# Reading a minibinder interface, one edit at a time

## The target and its site

Our target was a bacterial protein from the carboxymuconolactone decarboxylase family, and the sequence we used may be one domain of it. The family is named for an enzyme that helps bacteria break down aromatic compounds. Everything I say about structure and binding comes from computed models; nothing here was measured, so whether any of these designs really binds is unknown.

Target sequence: MEKKITETKRLLHYTDKSIKEIAVVAALTAMGTATPQLKVHINAALNVGLTPEEISEIMILMSLYAGFPASLNGTFALKEVLEQRGSKK

The binder was a 66-residue minibinder made of three helices.

Starting binder: EESERDRLLRLEAKILLRNNPASVKSNYRIAKIILATIPDDDDLVARTLKRAARAIVDAVDDGEDQ

This is the structural model for those sequences.
Amino acid sequence: MEKKITETKRLLHYTDKSIKEIAVVAALTAMGTATPQLKVHINAALNVGLTPEEISEIMILMSLYAGFPASLNGTFALKEVLEQRGSKK
Amino acid sequence: EESERDRLLRLEAKILLRNNPASVKSNYRIAKIILATIPDDDDLVARTLKRAARAIVDAVDDGEDQ
């Protein structure tokens, strides 16, 4: 157990992937011009372990920094990705 | 009842209001429309938009009540 926890802490690549996806989702939401790419990275964020609620926190933050049009676009992109994942099982 | 995440969001909005009041105040109008028009649903979209709108409205209203 101790060795496994230490190995997990040393796997910065796994942590890097989650941090990268948070940053990319935030950037694409704020830009508002690349919704297909945003959906790709929302899906990637879910695959690396972010929850829909965690991604929604990104969209909430974008309402403060990028404004509601960008935040609305990102929130609906999240909704569409979740719907596609539920229907494509 | 305000969750810790909602409390931190409101504080973030207050910091933005101090540093860039015009930007936050323009969002205030949209935030009030969102609160008035989106029903109280437990779906993720409604919760996301209303949490954001509530934080902005509360930050502006609290700052103007001094």

The site on the target is mostly helical. At one edge sit the acidic residues E53, E54 and E57. The middle is greasy, with I60, L64, F68 and L72, and Y65 lies beside it. Toward the far end come T75, F76, L78 and the positively charged K79.

In the starting model, the binder's helix 1 lay along E57, I60, L64 and Y65. Helix 2 covered F68, and its N27 side chain hydrogen-bonded to the backbone of S63. Helix 3 ran across the middle toward K79. Each candidate below changed the running best, and I give the edit first so that you can make your own guess.

## Helix 1 and helix 3 over the greasy middle

The first candidate carried L9S. L9 sat on the binder's helix 1 and packed on the target's I60 and L64. What happened to predicted binding with L9S was that it went up, so this became the running best. S9 made only light contact with E57, I60 and L64. Elsewhere, the binder's A13 now packed on L64 and its D43 formed a salt bridge with K79, while R5 kept its packing on E57 but not its salt bridge. The contacts at position 9 don't explain the gain.

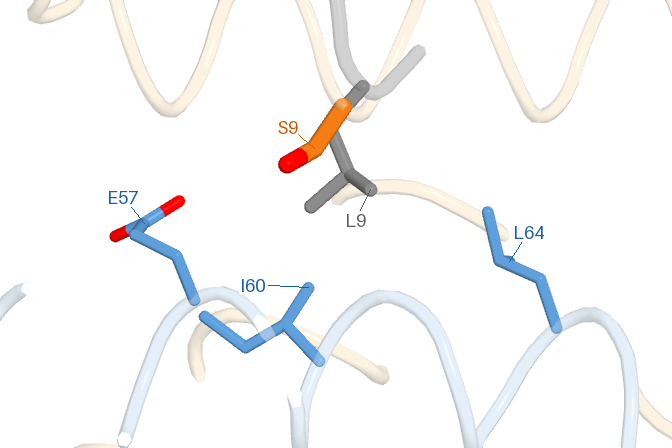
Close-up of L9S with target residues E57, I60 and L64; the old side chain is gray, the new one orange and the target's residues blue. Here and below, any dashes link polar atoms that lie close in one sampled model; some don't hold up in repeat predictions, and the text doesn't count them.

The next candidate was T48V, on helix 3. T48 hydrogen-bonded to the target's S56 and packed on T75. Bearing the T48V substitution, the binder was predicted to bind the target more strongly, and the edit was kept. V48 still packed on T75, without the hydrogen bond. Valine is close to threonine in size but nonpolar, which probably suits this largely greasy surface better.

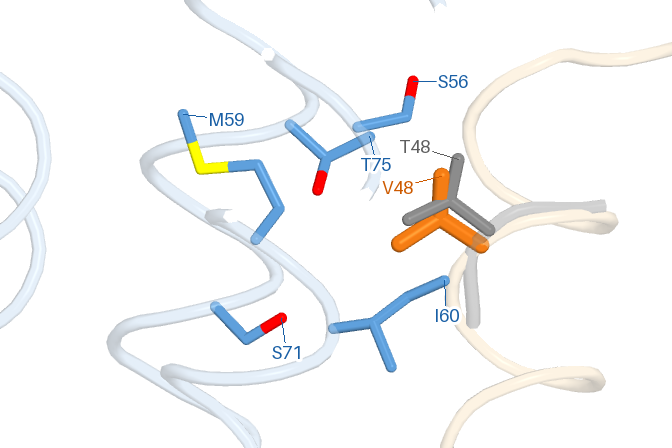
Close-up of T48V with target residues S56, M59, I60, S71 and T75.

One residue along came L49M. L49 packed on the target's F68 and L72. Our model estimated that L49M boosted binding, and M49 joined the running best. The new side chain packed on S71 and L72, and the neighboring V48 now reached I60. Methionine is nonpolar like leucine but longer and more flexible, which may have helped it settle here.

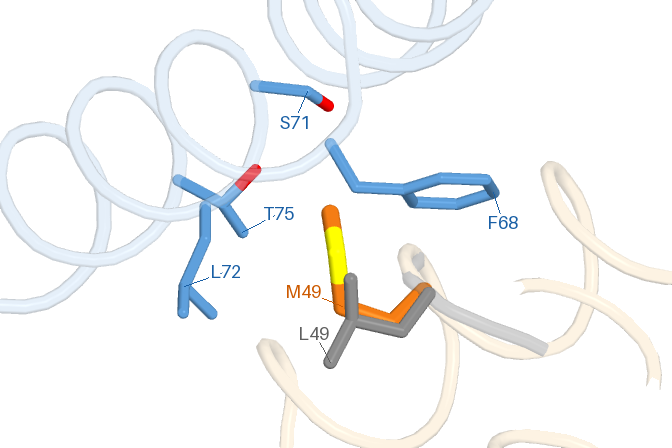
Close-up of L49M with target residues F68, S71, L72 and T75.

## Helix 2 by S63 and F68, and helix 3 by K79

We then moved to helix 2 with N27R. N27 packed on F68, and its side chain hydrogen-bonded to the backbone of S63. The modeled complex suggested that N27R, versus the running best, did not change binding to the target, so N27 stayed. R27 hydrogen-bonded to the backbone of both S63 and L64 but no longer packed on F68. The added polar contact and the lost packing may have roughly offset each other.

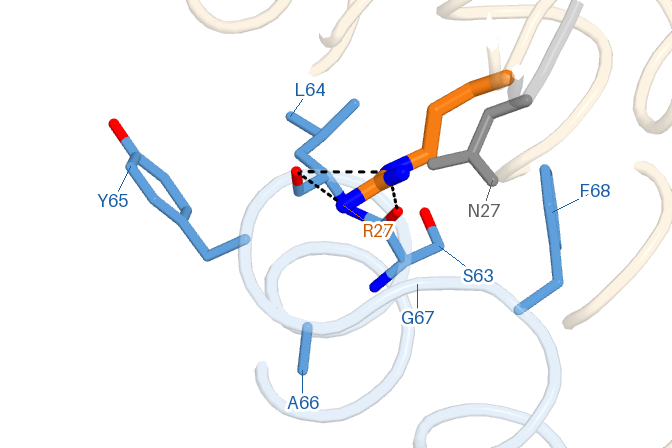
Close-up of N27R with target residues S63, L64, Y65, A66, G67 and F68.

The following candidate paired two edits, I30F/V45W. On helix 2, I30 packed on F68; on helix 3, V45 packed on T75, F76 and K79. What happened to predicted binding with I30F/V45W was that it went down, and by a lot, so neither was carried forward. Yet contacts were gained: F30 packed on F68, P69 and L72, while W45 packed on L72, T75 and F76 and hydrogen-bonded to the backbone of L72. Both new side chains are much bulkier, so crowding is a plausible cause, but the pair can't be split to say which one did the harm.

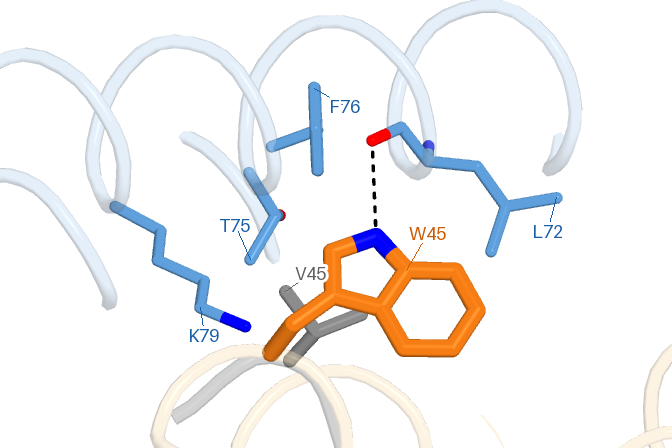
Close-up of V45W with target residues L72, T75, F76 and K79.

Another pair, L44W/R51H, fell on helix 3. L44 packed on L78 and K79, while R51 packed on I60 and formed a salt bridge with E57. Bearing the L44W/R51H substitutions, the binder was predicted to bind the target far less strongly, and the running best stood. The model didn't settle on a reliable placement for this version, so its new contacts can't be read. Histidine usually carries less positive charge than arginine, which may have weakened the pairing with E57, but the two edits can't be told apart.

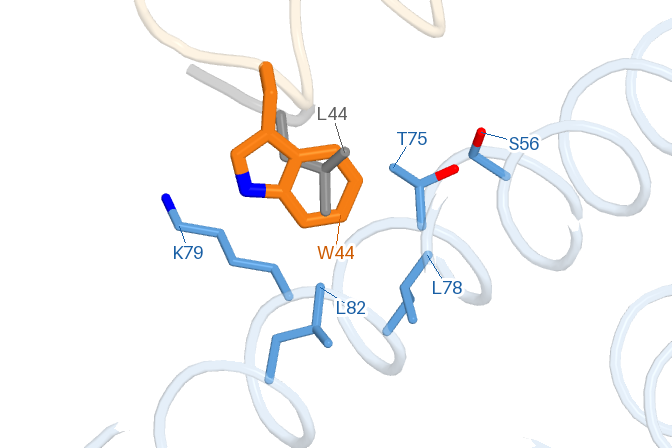
Close-up of L44W with target residues S56, T75, L78, K79 and L82.

## Packing around I60, L64 and F68

Next came L16M/A52S. L16, on helix 1, packed on L64 and Y65; A52, on helix 3, packed on I60 and F68. Our model estimated that L16M/A52S diminished binding, and both edits were dropped. M16 kept the same two contacts. S52 hydrogen-bonded to S63, but N27 lost its hydrogen bond to the backbone of S63, and V48 lost I60. Putting a polar side chain where alanine had packed on greasy residues may have cost something, though the methionine can't be ruled out as the cause.

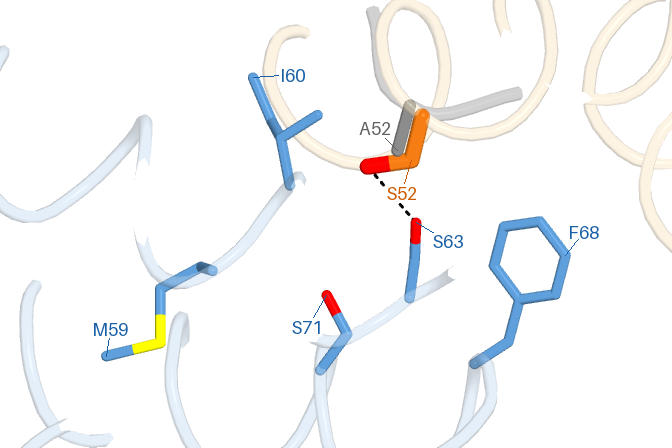
Close-up of A52S with target residues M59, I60, S63, F68 and S71.

Position 9 came up again with S9F. In the running best, S9 only grazed E57, I60 and L64. The modeled complex suggested that S9F, versus the running best, loosened binding to the target, so serine stayed. F9 packed on I60, L61 and L64, and N27 picked up a hydrogen bond to the backbone of L64. So here, too, more packing went with weaker predicted binding, and the contacts don't say why.

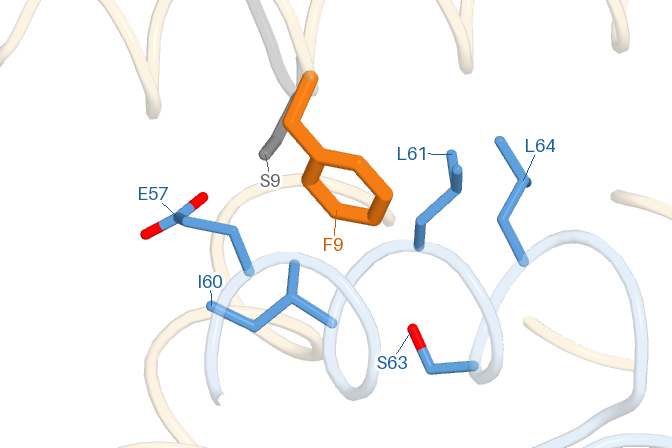
Close-up of S9F with target residues E57, I60, L61, S63 and L64.

The next pair was I15H/I56V. I15, on helix 1, had no steady contact with the target; I56, on helix 3, packed on L64 and F68. What happened to predicted binding with I15H/I56V was that it went up, and both edits entered the running best. H15 came only lightly near Y65, and V56 packed on F68 alone. Valine is smaller but still nonpolar, so it may simply fit well against F68. How much each edit contributed is unknown.

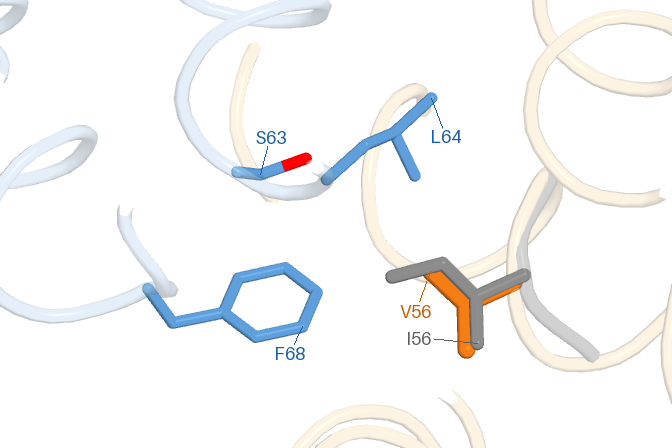
Close-up of I56V with target residues S63, L64 and F68.

A52G returned to helix 3, where A52 now packed on I60. Bearing the A52G substitution, the binder was predicted to bind the target far less strongly, and alanine was kept. G52 made only slight contact with I60, S63, L64 and F68. N27 lost its hydrogen bond to the backbone of S63, V45 lost K79 and V56 lost F68, though L44 gained T75 and V48 gained M59. Glycine has no side chain to pack and tends to loosen a helix, which may account for the spread of losses.

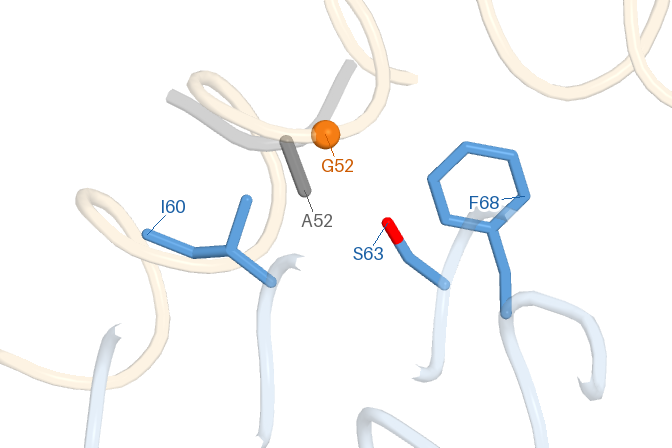
Close-up of A52G with target residues I60, S63 and F68.

## From L78 and K79 across to E57 and F68

L44G was a single edit on helix 3, where L44 packed on L78 and K79. Our model estimated that L44G greatly diminished binding, so leucine stayed. G44 had no steady contact with the target. The likely reason is the loss of a greasy side chain at this end of the interface.

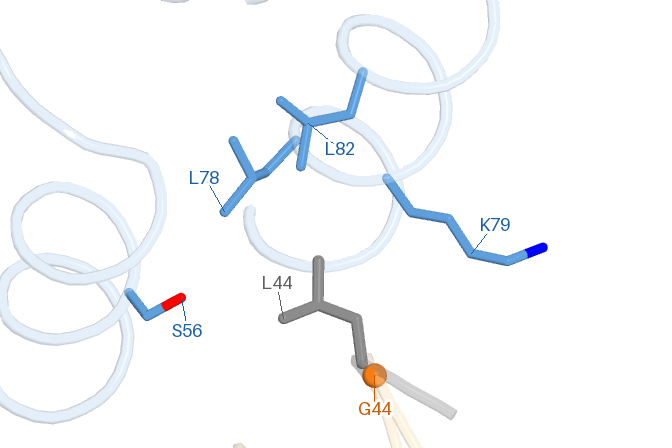
Close-up of L44G with target residues S56, L78, K79 and L82.

R5E moved to the acidic edge, where R5, on helix 1, packed on E57. The modeled complex suggested that R5E, versus the running best, loosened binding to the target, and arginine was retained. E5 still packed on E57, but both residues are negatively charged, so repulsion is the likely cause.

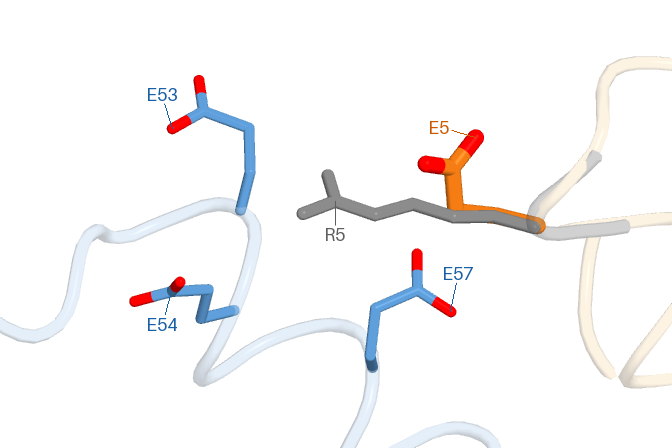
Close-up of R5E with target residues E53, E54 and E57.

D61A lay toward the end of helix 3, where D61 had no steady contact with the target. What happened to predicted binding with D61A was that it stayed put, and the running best was left as it was. A61 touched nothing on the target either, although A52 now also packed on F68. A position this far from the target probably has little direct say in binding.

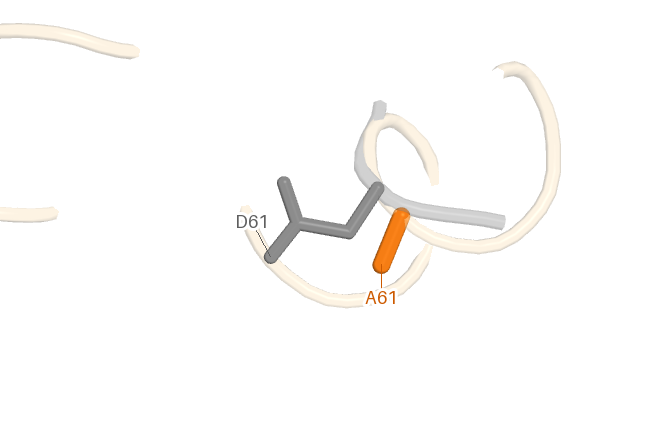
Close-up of D61A, with no target residue close enough to be drawn.

I34Q was on helix 2, where I34 packed on F68. Bearing the I34Q substitution, the binder was predicted to bind the target less strongly, so isoleucine stayed. Q34 made only faint contact with F68. Glutamine is polar, and is probably a poorer partner for that aromatic ring.

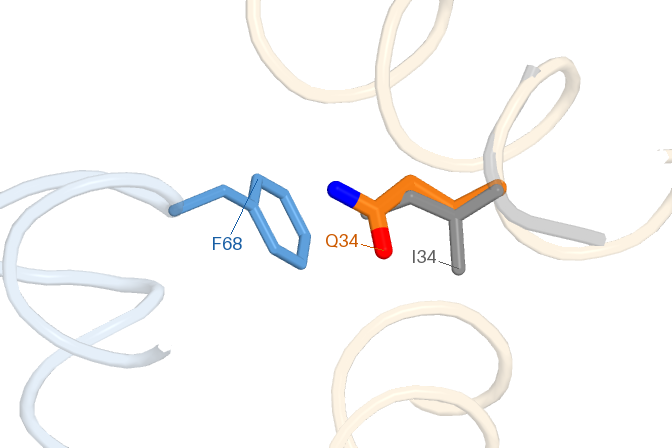
Close-up of I34Q with target residue F68.

N27Y revisited the residue whose side chain hydrogen-bonded to the backbone of S63 while packing on F68. Our model estimated that N27Y greatly diminished binding, and asparagine was kept. Y27 held both of those contacts and added a hydrogen bond to the backbone of L64. M49 gained F68, but V48 lost I60, and both A53 and V56 lost F68. A bulky, rigid ring may have disturbed its neighbors in a way that the flexible arginine tried earlier did not.

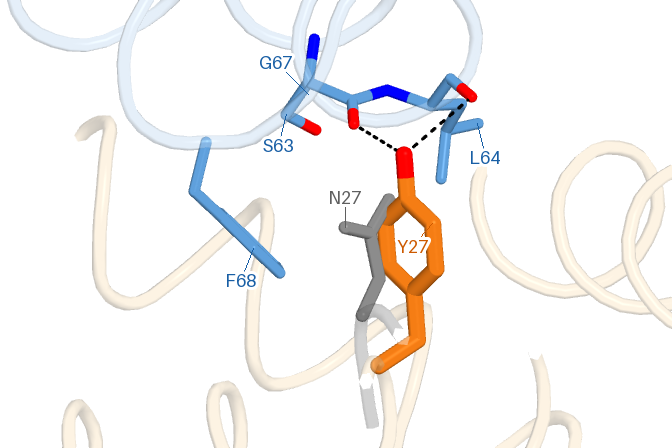
Close-up of N27Y with target residues S63, L64, G67 and F68.

## The acidic edge, L64 and K79

R5K put a different positive charge where R5 packed on E57. The modeled complex suggested that R5K, versus the running best, loosened binding to the target, so arginine held its place. K5 packed on E53 and E57 and formed a salt bridge with E53. On paper those contacts look richer, and they don't explain the drop.

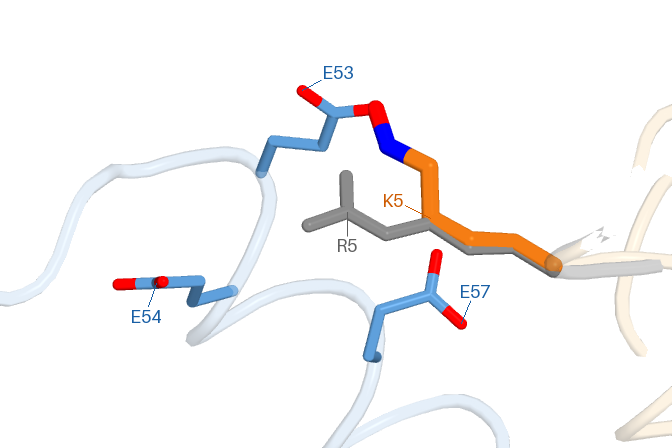
Close-up of R5K with target residues E53, E54 and E57.

With A13E, the edit fell on helix 1, where A13 packed on L64. What happened to predicted binding with A13E was that it went down sharply, and alanine remained. The model gave no dependable placement, so I can't describe new contacts. A charged side chain facing greasy L64 is a likely problem.

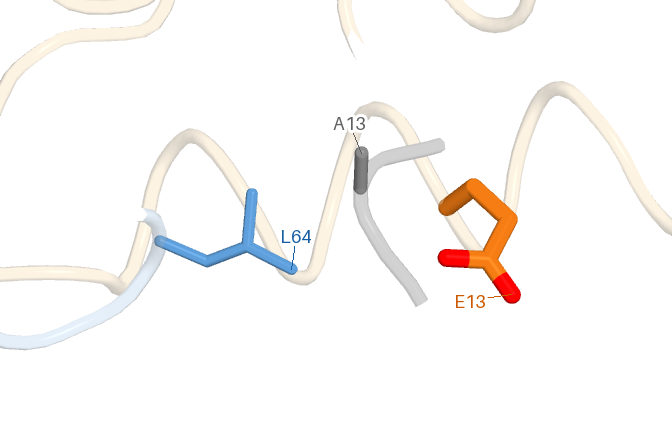
Close-up of A13E with target residue L64, the variant laid onto the earlier design's pose.

L44K went back to the leucine that packed on L78 and K79. Bearing the L44K substitution, the binder was predicted to bind the target far less strongly, and L44 stayed. K44 packed on L78 and L82 but no longer on K79. Two positive charges near each other probably repel.

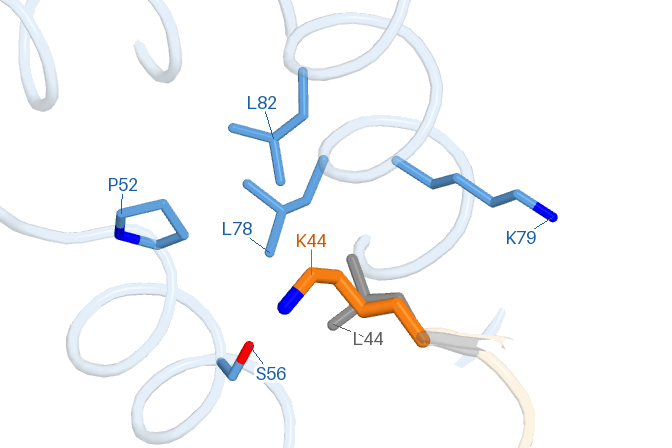
Close-up of L44K with target residues P52, S56, L78, K79 and L82.

The overall best was therefore the version with L9S, T48V, L49M, I15H and I56V, predicted to bind far more strongly than the starting design.

Final binder: EESERDRLSRLEAKHLLRNNPASVKSNYRIAKIILATIPDDDDLVARVMKRAARAVVDAVDDGEDQ

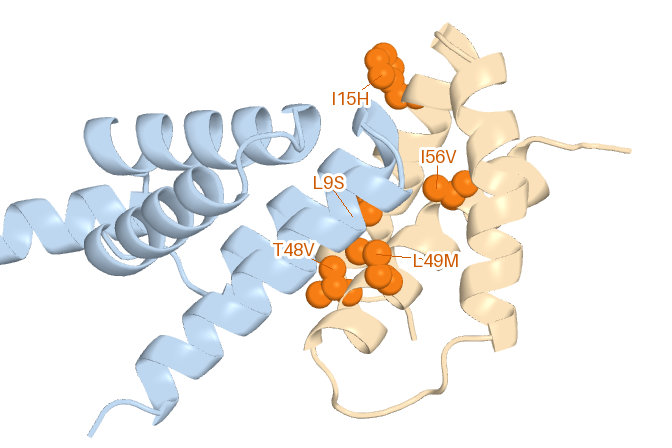
The whole final complex, with the target pale blue, the binder pale orange, and the side chains that differ from the start shown as orange spheres.

## What this target wants from a binder

The predictions favor a greasy helix 3 across the middle of the site. Binder position 44 wants leucine against L78 and K79: glycine and lysine both fared much worse there, as did tryptophan, though only alongside R51H. Position 48 favored valine over threonine, and position 49 methionine over leucine. Position 52 did best with alanine; glycine was much worse, and serine was worse in a pair. Valine at position 56 looks good against F68, but it arrived together with H15.

On helix 2, the predictions favor isoleucine over glutamine at position 34, facing F68. At position 27, asparagine or arginine can reach the backbone of S63, while tyrosine is best avoided.

On helix 1, arginine at position 5 suits the acidic edge near E57. Glutamate was worse, and so was lysine, so positive charge alone isn't enough. Position 13 should stay small and uncharged beside L64. Position 9 favored serine over both leucine and phenylalanine, for reasons the contacts don't show.

Avoid placing charge against the greasy middle, or positive charge beside K79. Be wary of large aromatic side chains too, since every candidate that added one was predicted to bind less well, although two of those candidates carried a second change. And don't judge a design by its contacts alone: several edits gained contacts and still lost predicted strength.